Substitutions in a nanobody directed at Csa5

The target is Csa5, a type I-A CRISPR-associated protein from Thermoprotei. Its site includes a helix end around Lys60 to Arg65, the following loop from Gly66 to Phe70, and a helix-and-loop stretch from Ser102 to the C terminus. All structures and outcomes here are model predictions, and experiments might show different effects on binding.

Target sequence: MQPVRYSGLSEDEVSAVRSVARGLSYFARERVYGYVDRIANAFSVTTLRQVLTEFLRDLKSEQDRGADVFMPSAKDVETFLRIAERDLSIAKVVASLALAYSWTPRKEQEEVPEEQEGGGK

Starting nanobody: QVQLVESGGGLVQAGGSLKVSCAASGRTFSSFGMAWFRQAPGKEREFVSGINSYGRTYYADSVKGRFTISRDNTKNTVSLQMDSLKPEDTAVYYCAAKNHKNGYIIEEKYYRYWGQGTQVTVSS

The two are predicted to dock like this:
């Protein structure tokens, strides 16, 4: 599931973008925070850094409360920001990946009742 | 659709150590948050320790520094190493699993699958 591809990234840079997207996916369905939209529509690296700082603070708070979240490393966040300095459109890529990750069926989403009620497999 | 079986309970003297383990059957073990809860006679069941699907660990204040939770996704097991045991640790210990997107690891109400429990008794 790769609706947008960004060629020219190293393996470390691709990994960093995916790491940030995975963390961001926790908030992808929470309109109250709006982080996905705010990141996608950031018009400068300065704004993007500010939004990321807020996002990571809130993500850390959720993690400390016991939410099952993926926390991007500081190294991955800085790598992502260096990509954004070269091409700010990477912010839209990471937002798209976060949405994709939030909608991709995961095994934990297999709580769908029909599997439990069907019994057979 | 997930079955959990605890083992390793028993009787141990205060200050001793014991390891309880939980074997999970079924698919998707790596996607579950796992936890240990305990219930002493006449008390409500309480959170002891948990480990989320990404490997981050959580501990109740009463066991922090003495208990260590770990998971092995290859063997579909979660273990709780209990050191410096006290008589107040005496309880039935339950292994539990929750879907990683539902709620917080420390809150019992989000756990869908439960083992039958294993007795841990710590003598003075």
């Amino acid at each position: 599931m790769q609706p947008v591809r960004y060629s020219g990234l190293s393996e470390d840079e691709v990994s960093a973008v995916r790491s940030v997207a995975r963390g961001l996916s926790y908030f992808a369905r929470e309109r109250v925070y709006g982080y996905v939209d705010r990141i996608a529509n950031a018009f400068s690296v300065t704004t993007l850094r500010q939004v990321l700082t807020e996002f990571l603070r809130d993500l850390k708070s959720e993690q400390d409360r016991g939410a099952d979240v993926f926390m991007p490393s500081a190294k991955d966040v800085e790598t992502f920001l260096r990509i954004a300095e070269r091409d700010l459109s990477i912010a839209k890529v990471v937002a798209s990946l976060a949405l994709a990750y939030s909608w991709t069926p995961r095994k934990e989403q297999e709580e769908v009742p029909e599997e439990q009620e069907g019994g057979g497999k | 659709q997930v079955q959990l079986v605890e083992s390793g309970g028993g009787l141990v003297q205060a200050g001793g150590s014991l390891k309880v383990s939980c074997a999970a059957s079924g698919r998707t073990f790596s996607s579950f948050g796992m936890a240990w809860f305990r219930q002493a006679p006449g008390k409500e069941r309480e959170f002891v320790s948990g480990i989320n699907s990404y490997g981050r660990t959580y501990y109740a204040d009463s066991v922090k520094g003495r208990f260590t939770i770990s998971r092995d996704n290859t063997k579909n097991t979660v273990s709780l190493q209990m050191d410096s045991l006290k008589p107040e640790d005496t309880a039935v210990y339950y292994c539990a699993a929750k879907n990683h997107k539902n709620g917080y690891i420390i809150e019992e109400k989000y756990y869908r699958y439960w083992g039958q429990g294993t007795q841990v008794t710590v003598s003075s």

Numbering is sequential along each chain, with no antibody scheme. Substitutions are always in the binder, and each round is built on and compared with the template, the best design so far.

1. Q: What does p.Thr28Leu + p.Lys98Tyr, in CDR1 and CDR3, do? A: It ranks about the same, and the template stays. Binder Thr28 rests against target Lys107 and binder Lys98 grazes target Asp68, while neither replacement finds a steady partner. The pose shifts and binder His100 leaves target Asp68 and Arg106, so these contacts appear dispensable here.

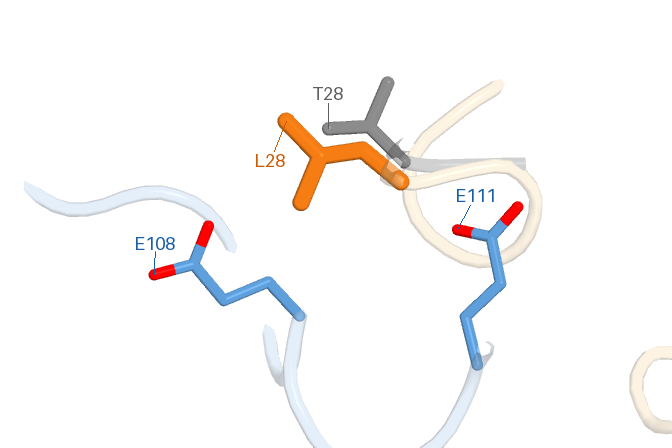
Position 28 in p.Thr28Leu near target Glu108 and Glu111, with the old binder overlaid on the new pose, the old side chain gray, the new one orange and target residues blue. The close-ups each come from a single predicted structure, whose polar contacts are dashed; the description keeps to bonds found in a majority of the models.

2. Q: How does p.Asn99Tyr + p.Ile105Leu, both in CDR3, fare? A: The pair is predicted to be neutral and is set aside. Tyr99 gives up the asparagine's contact with target Glu108, and in a shifted pose binder Arg56 loses its hydrogen bond to target Gln63. Leu105 holds target Gly66 as isoleucine does, plausibly because their hydrogen bond needs only backbone atoms.

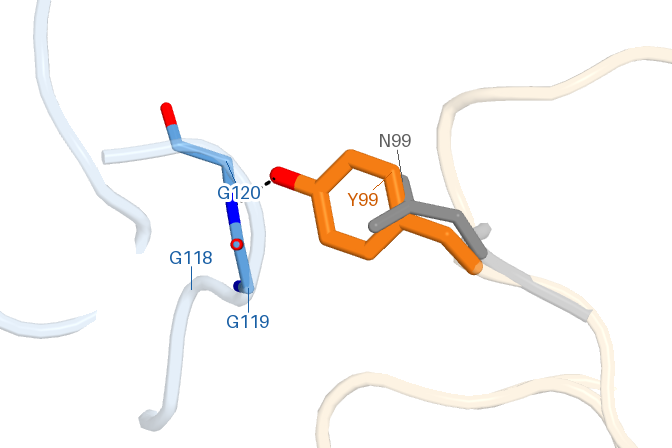
The p.Asn99Tyr site near target Gly118 to Gly120, with the old binder overlaid on the new pose.

3. Q: What comes of p.His100Arg + p.Arg112Asn in CDR3? A: The ranking is essentially unchanged, as is the template. The pose moves, and Arg100 lies against target Asp68 and Arg106 as histidine does, but puts its positive charge beside that of Arg106. Asn112 loses only a faint touch on target Gln116.

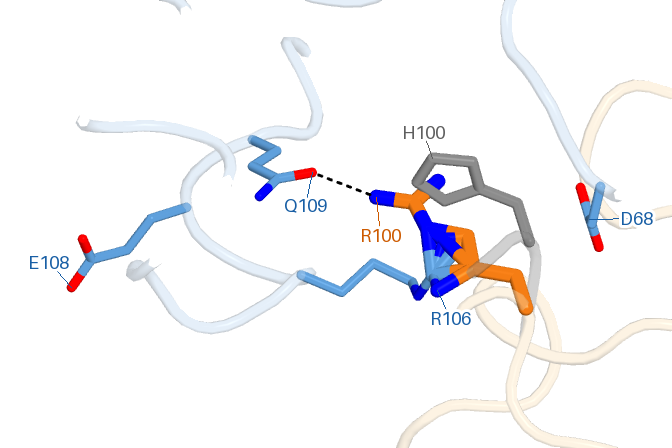
The p.His100Arg site with target Asp68, Arg106, Glu108 and Gln109.

4. Q: And p.Ser53Thr + p.Asn99His, in CDR2 and CDR3? A: This variant ranks better and becomes the template. Thr53 keeps serine's backbone and side-chain hydrogen bonds to target Asp68 and, in a shifted pose, also packs against it and bonds to target Arg106. His99 lacks asparagine's contact with target Glu108. Threonine's extra methyl may improve the fit, but neither substitution is tested alone.

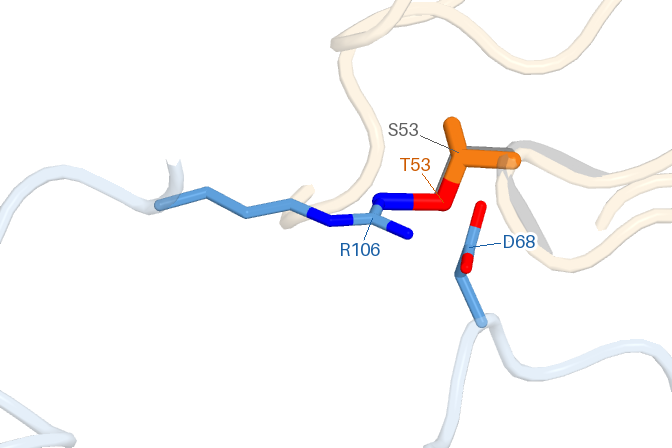
The p.Ser53Thr site with target Asp68 and Arg106, the old binder overlaid on the new pose.

5. Q: What is the effect of p.Gly55Asp + p.Tyr58Asn in CDR2? A: It underperforms in silico and is dropped. In the template, binder Gly55 has no steady partner, while binder Tyr58 bonds to the backbone of target Gln63 and covers Gly66. The variant cannot be placed reliably, so its contacts are unknown. Asparagine may be too short, or the loop may need glycine's flexibility.

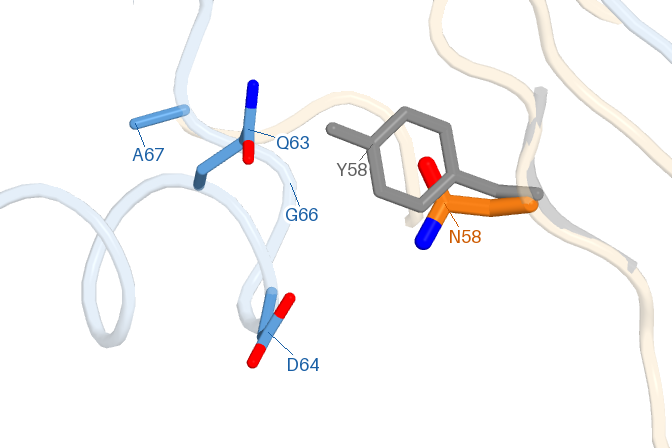
The p.Tyr58Asn site near target Gln63, Asp64, Gly66 and Ala67, with the variant overlaid on the earlier pose.

6. Q: How does p.His100Arg do alone in CDR3? A: It is predicted to be beneficial and is carried forward. Arg100 keeps histidine's contact with target Asp68, but both it and binder Thr53 part from target Arg106. In the new pose, binder Ser31 and His99 hydrogen-bond to target Glu108, and binder Phe32 meets target Glu111. A positive charge plausibly suits these acidic surroundings. Round 3 has a different template and a second substitution, either of which could mask the benefit.

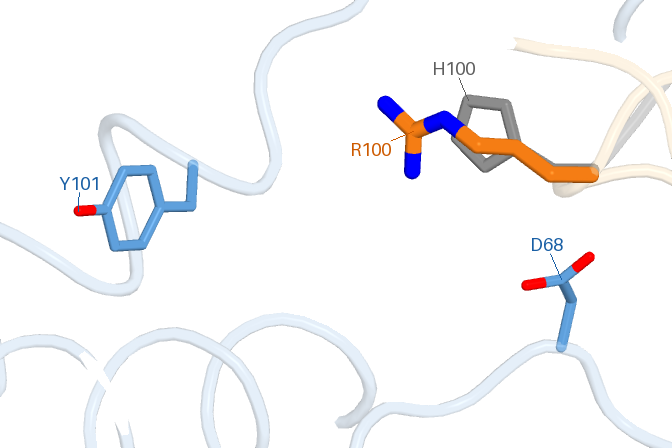
The p.His100Arg site with target Asp68 and Tyr101, the old binder overlaid on the new pose.

7. Q: What follows from p.Asn102Gln in CDR3? A: It ranks worse and is not kept. Binder Asn102 sits against target Pro113, whereas glutamine has no steady contact. The pose shifts, undoing the links from binder Ser31, Phe32 and His99 to target Glu108 and Glu111. The amide is the same, so the extra length is the likely problem.

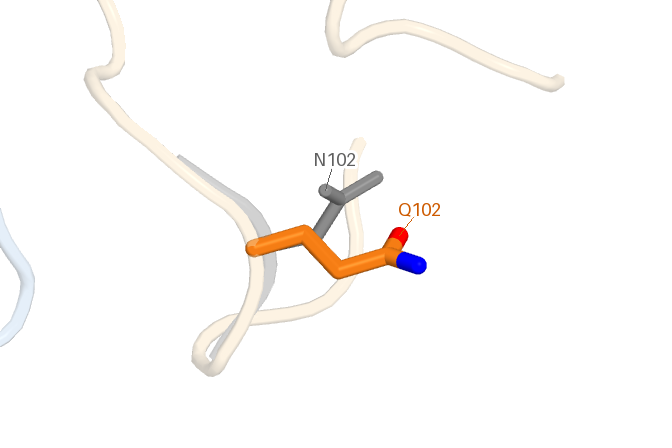
The p.Asn102Gln site, with the old binder overlaid on the new pose and no target residue near enough to draw.

8. Q: Where does p.Ser31Thr, in CDR1, leave the design? A: It is predicted to be harmless, and the template stands. Serine's hydrogen bond to target Glu108 gives way to simple packing. Meanwhile binder Arg100 gains a salt bridge to Glu108 and binder Arg112 bonds to the backbone of target Glu111, which may offset the loss.

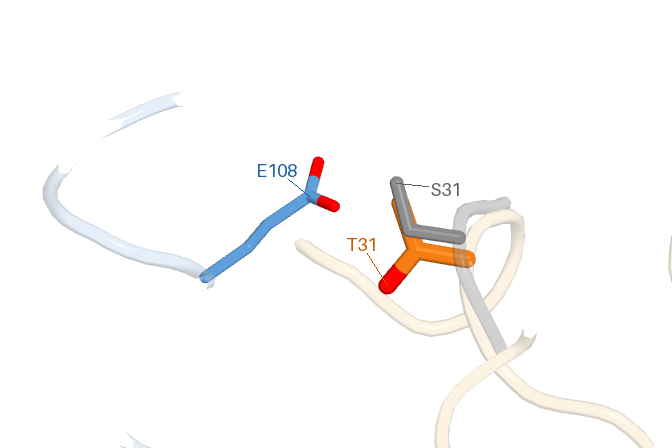
The p.Ser31Thr site with target Glu108.

9. Q: How does p.Thr28Leu + p.Ile106Lys, in CDR1 and CDR3, compare? A: It outperforms the template in silico and replaces it. Binder Thr28 touches target Glu108, while leucine also reaches target Lys107, probably lying along the nonpolar stems of both. Lys106 loses isoleucine's slight touch on target Arg65, and binder Arg100 gains a salt bridge to Glu108. Credit cannot be divided, and leucine's lack of contact in round 1 suggests its value depends on the pose.

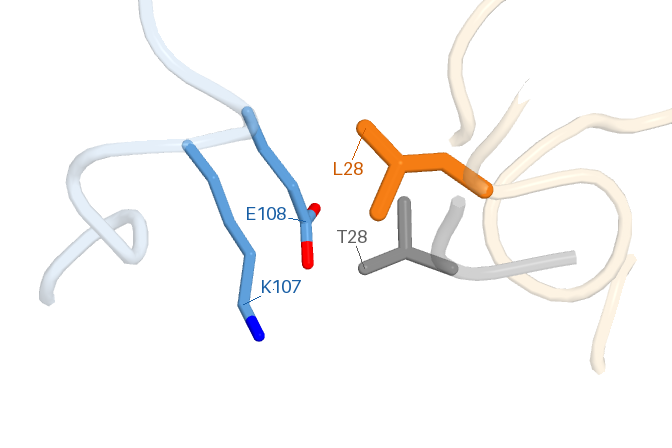
The p.Thr28Leu site with target Lys107 and Glu108.

10. Q: What about p.Ser31Thr + p.Lys101Arg, in CDR1 and CDR3? A: The predicted effect is neutral, so neither is kept. Thr31 again trades a hydrogen bond with target Glu108 for packing. Binder Lys101 bonds to target Thr104 and the Ser102 backbone and touches Val112. Arginine keeps those bonds and adds the backbones of target Tyr101 and Trp103, but packs on Thr104 instead of Val112. Either long hydrogen-bond donor seems to fit.

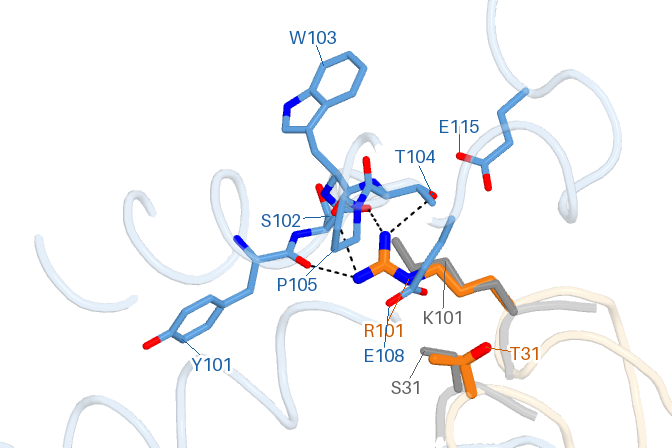
The p.Lys101Arg and p.Ser31Thr sites with target Tyr101 to Pro105, Glu108 and Glu115.

11. Q: What does p.Leu28Thr + p.Arg112Asp, in CDR1 and CDR3, bring? A: It is predicted to be harmful and is discarded. Thr28 loses leucine's contacts with target Lys107 and Glu108. Binder Arg112 by now forms a salt bridge with target Glu111 and bonds to the Glu110 backbone; aspartate does neither and may be repelled. The pose shifts, binder Ser31, Phe32 and His99 lose their links to Glu108 and Glu111, and binder Lys101 nears the like-charged target Arg29.

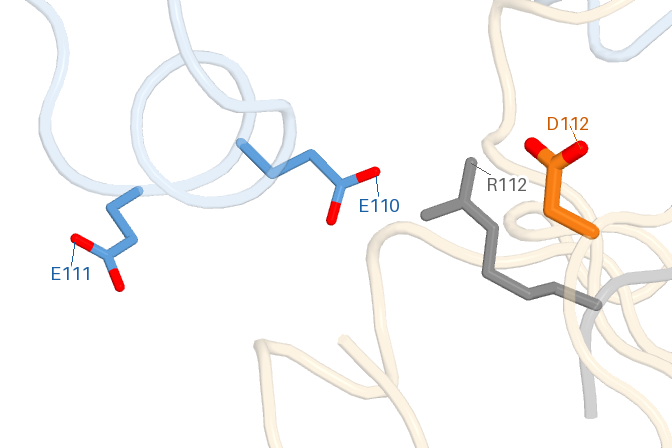
The p.Arg112Asp site with target Glu110 and Glu111.

12. Q: How does p.Tyr104Arg + p.Arg112Asn, both in CDR3, rank? A: Far worse, and the template stays. Binder Tyr104 hydrogen-bonds to target Glu62 and Arg65 and lies across them, Gly66 and Ala67. Arginine forms a salt bridge with Glu62, but covers less and brings like charge to Arg65. Asn112 loses the hold on target Glu110 and Glu111, which is absent in round 3, so either substitution could be responsible.

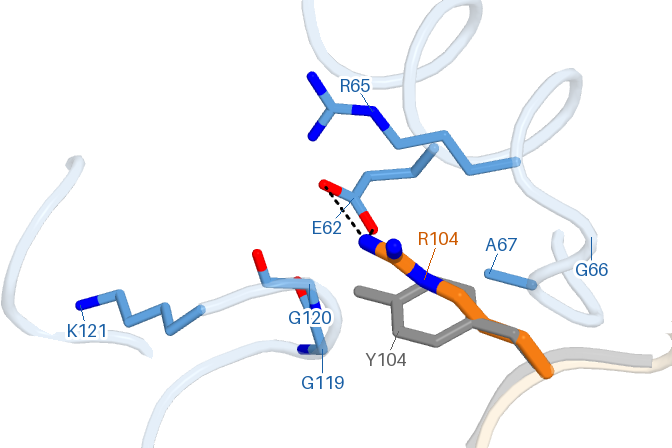
The p.Tyr104Arg site with target Glu62, Arg65 to Ala67 and Gly119 to Lys121.

13. Q: What happens with p.Tyr54Phe + p.Arg112His, in CDR2 and CDR3? A: The pair underperforms in silico and is left behind. Phe54 keeps tyrosine's packing on target Asp68, Val69 and Phe70. His112 swaps arginine's bonds to target Glu110 and Glu111 for contact with Pro113. Binder Tyr113 also loses target Glu111, and binder Lys101 loses target Val112, though binder Gln1 picks up Glu111. The shorter, mostly uncharged histidine is the likelier cause.

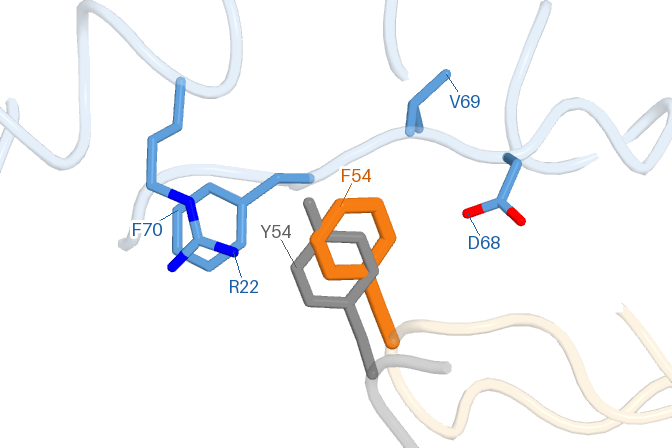
The p.Tyr54Phe site with target Arg22, Asp68, Val69 and Phe70.

14. Q: What is the result of p.Gly103Thr + p.Tyr113Glu in CDR3? A: It is predicted to be strongly deleterious and is rejected. Position 103 only brushes target Gly66 and Ala67 either way, though threonine may stiffen the loop. Glu113 loses tyrosine's hydrogen bond and packing with target Glu111, perhaps through repulsion. The pose shifts, bringing binder Lys98 and Lys101 onto target Asp68 while binder Leu28 and Ser31 lose their hold around target Glu108.

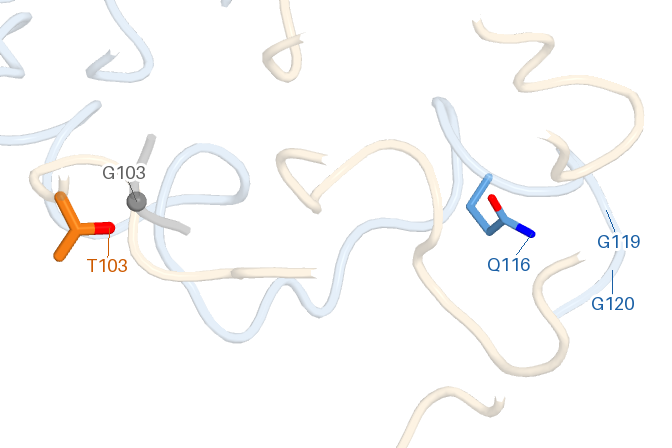
The p.Gly103Thr site with target Gln116, Gly119 and Gly120.

15. Q: How does p.Leu28Glu fare in CDR1? A: It ranks far worse, so leucine stays. Glutamate keeps neither of leucine's contacts with target Lys107 and Glu108, and the shifted pose separates binder Ser31, Phe32 and His99 from target Glu108 and Glu111. The nearby acids probably outweigh any attraction to Lys107.

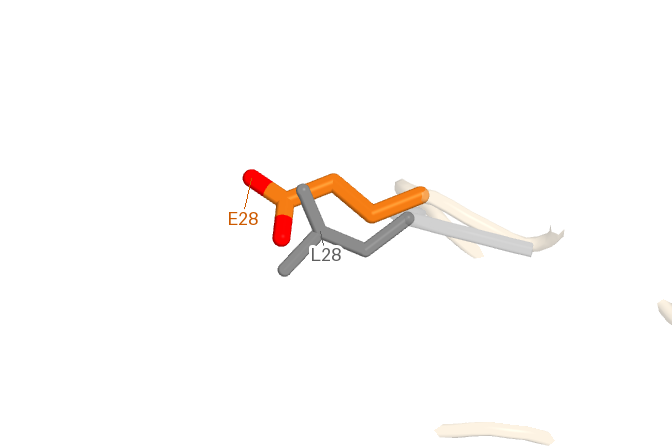
The p.Leu28Glu site, with the old binder overlaid on the new pose and no target residue near enough to draw.

16. Q: What does p.Arg100Ile + p.Lys101Arg do in CDR3? A: It is predicted to be very harmful and is not adopted. Ile100 still touches target Asp68 but cannot form arginine's salt bridge with Glu108. In a shifted pose, Arg101 keeps the target Ser102 backbone, loses Thr104 and Val112, and approaches the positive Arg29. Binder Leu28, Ser31 and Phe32 also lose contacts. Since Arg101 is tolerated in round 10, suspicion falls on position 100.

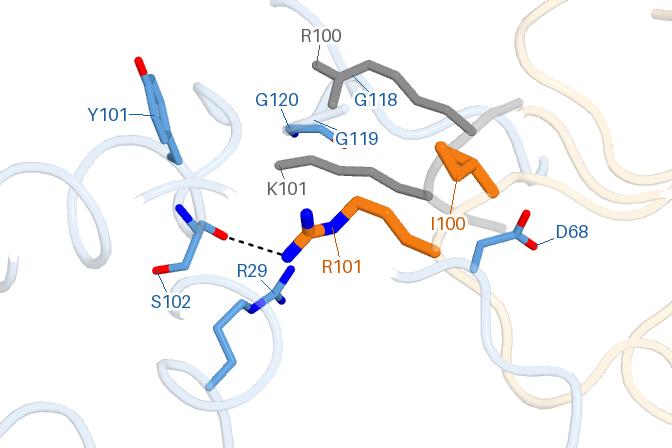
The p.Lys101Arg and p.Arg100Ile sites with target Arg29, Asp68, Tyr101, Ser102 and Gly118 to Gly120.

17. Q: And p.Tyr104Ala + p.Arg112Leu in CDR3? A: It underperforms by a wide margin in silico, and the template stands. No dependable pose emerges. Alanine lacks the ring that spans target Glu62 and Arg65 to Ala67, and leucine lacks the charge that pairs with target Glu111. Both losses plausibly contribute.

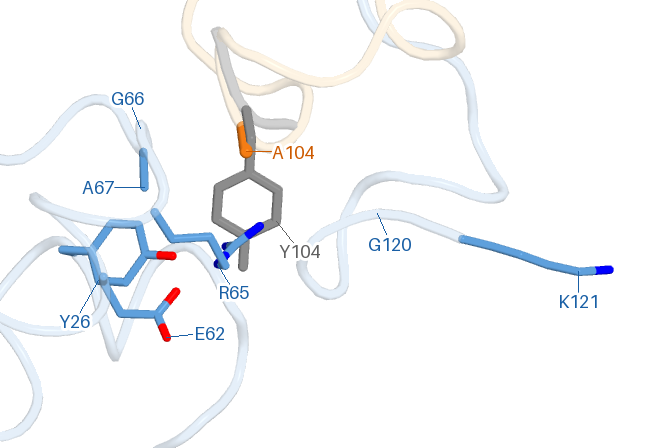
The p.Tyr104Ala site with target Tyr26, Glu62, Arg65 to Ala67, Gly120 and Lys121.

The best design comes from round 9 and carries p.Thr28Leu + p.Ser53Thr + p.Asn99His + p.His100Arg + p.Ile106Lys. It ranks far better than the start, with moderate confidence in its predicted interface.

Final nanobody: QVQLVESGGGLVQAGGSLKVSCAASGRLFSSFGMAWFRQAPGKEREFVSGINTYGRTYYADSVKGRFTISRDNTKNTVSLQMDSLKPEDTAVYYCAAKHRKNGYIKEEKYYRYWGQGTQVTVSS

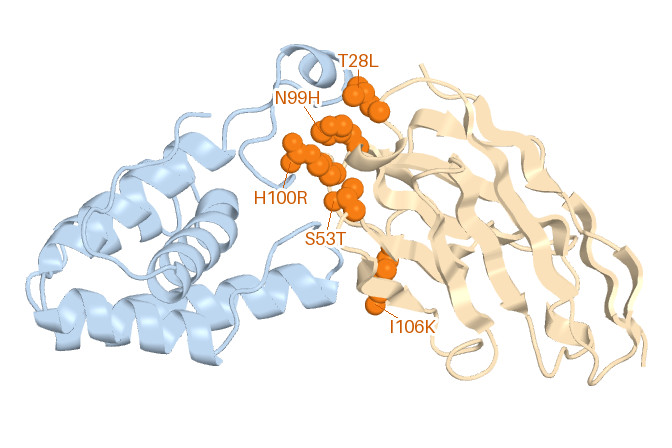
The final complex, with the target pale blue, the binder pale orange and side chains that differ from the start as orange spheres.

The predictions favor a binder that holds two patches. For target Glu62 to Phe70, they favor keeping binder Tyr104 and Tyr58, a small hydroxyl side chain at 53, an aromatic ring at 54 and the backbone bond at 105. For the acidic stretch around target Glu108 and Glu111, they favor arginine at binder positions 100 and 112, supported by leucine at 28, serine or threonine at 31, His99 and Tyr113. Binder position 101 accepts lysine or arginine, and 102 prefers asparagine to glutamine. The predictions disfavor acids at binder positions 28, 112 and 113, removing the charge at 100 or 112, and replacing the tyrosines at 58 and 104, although only the case against Glu28 among these rests on a lone substitution.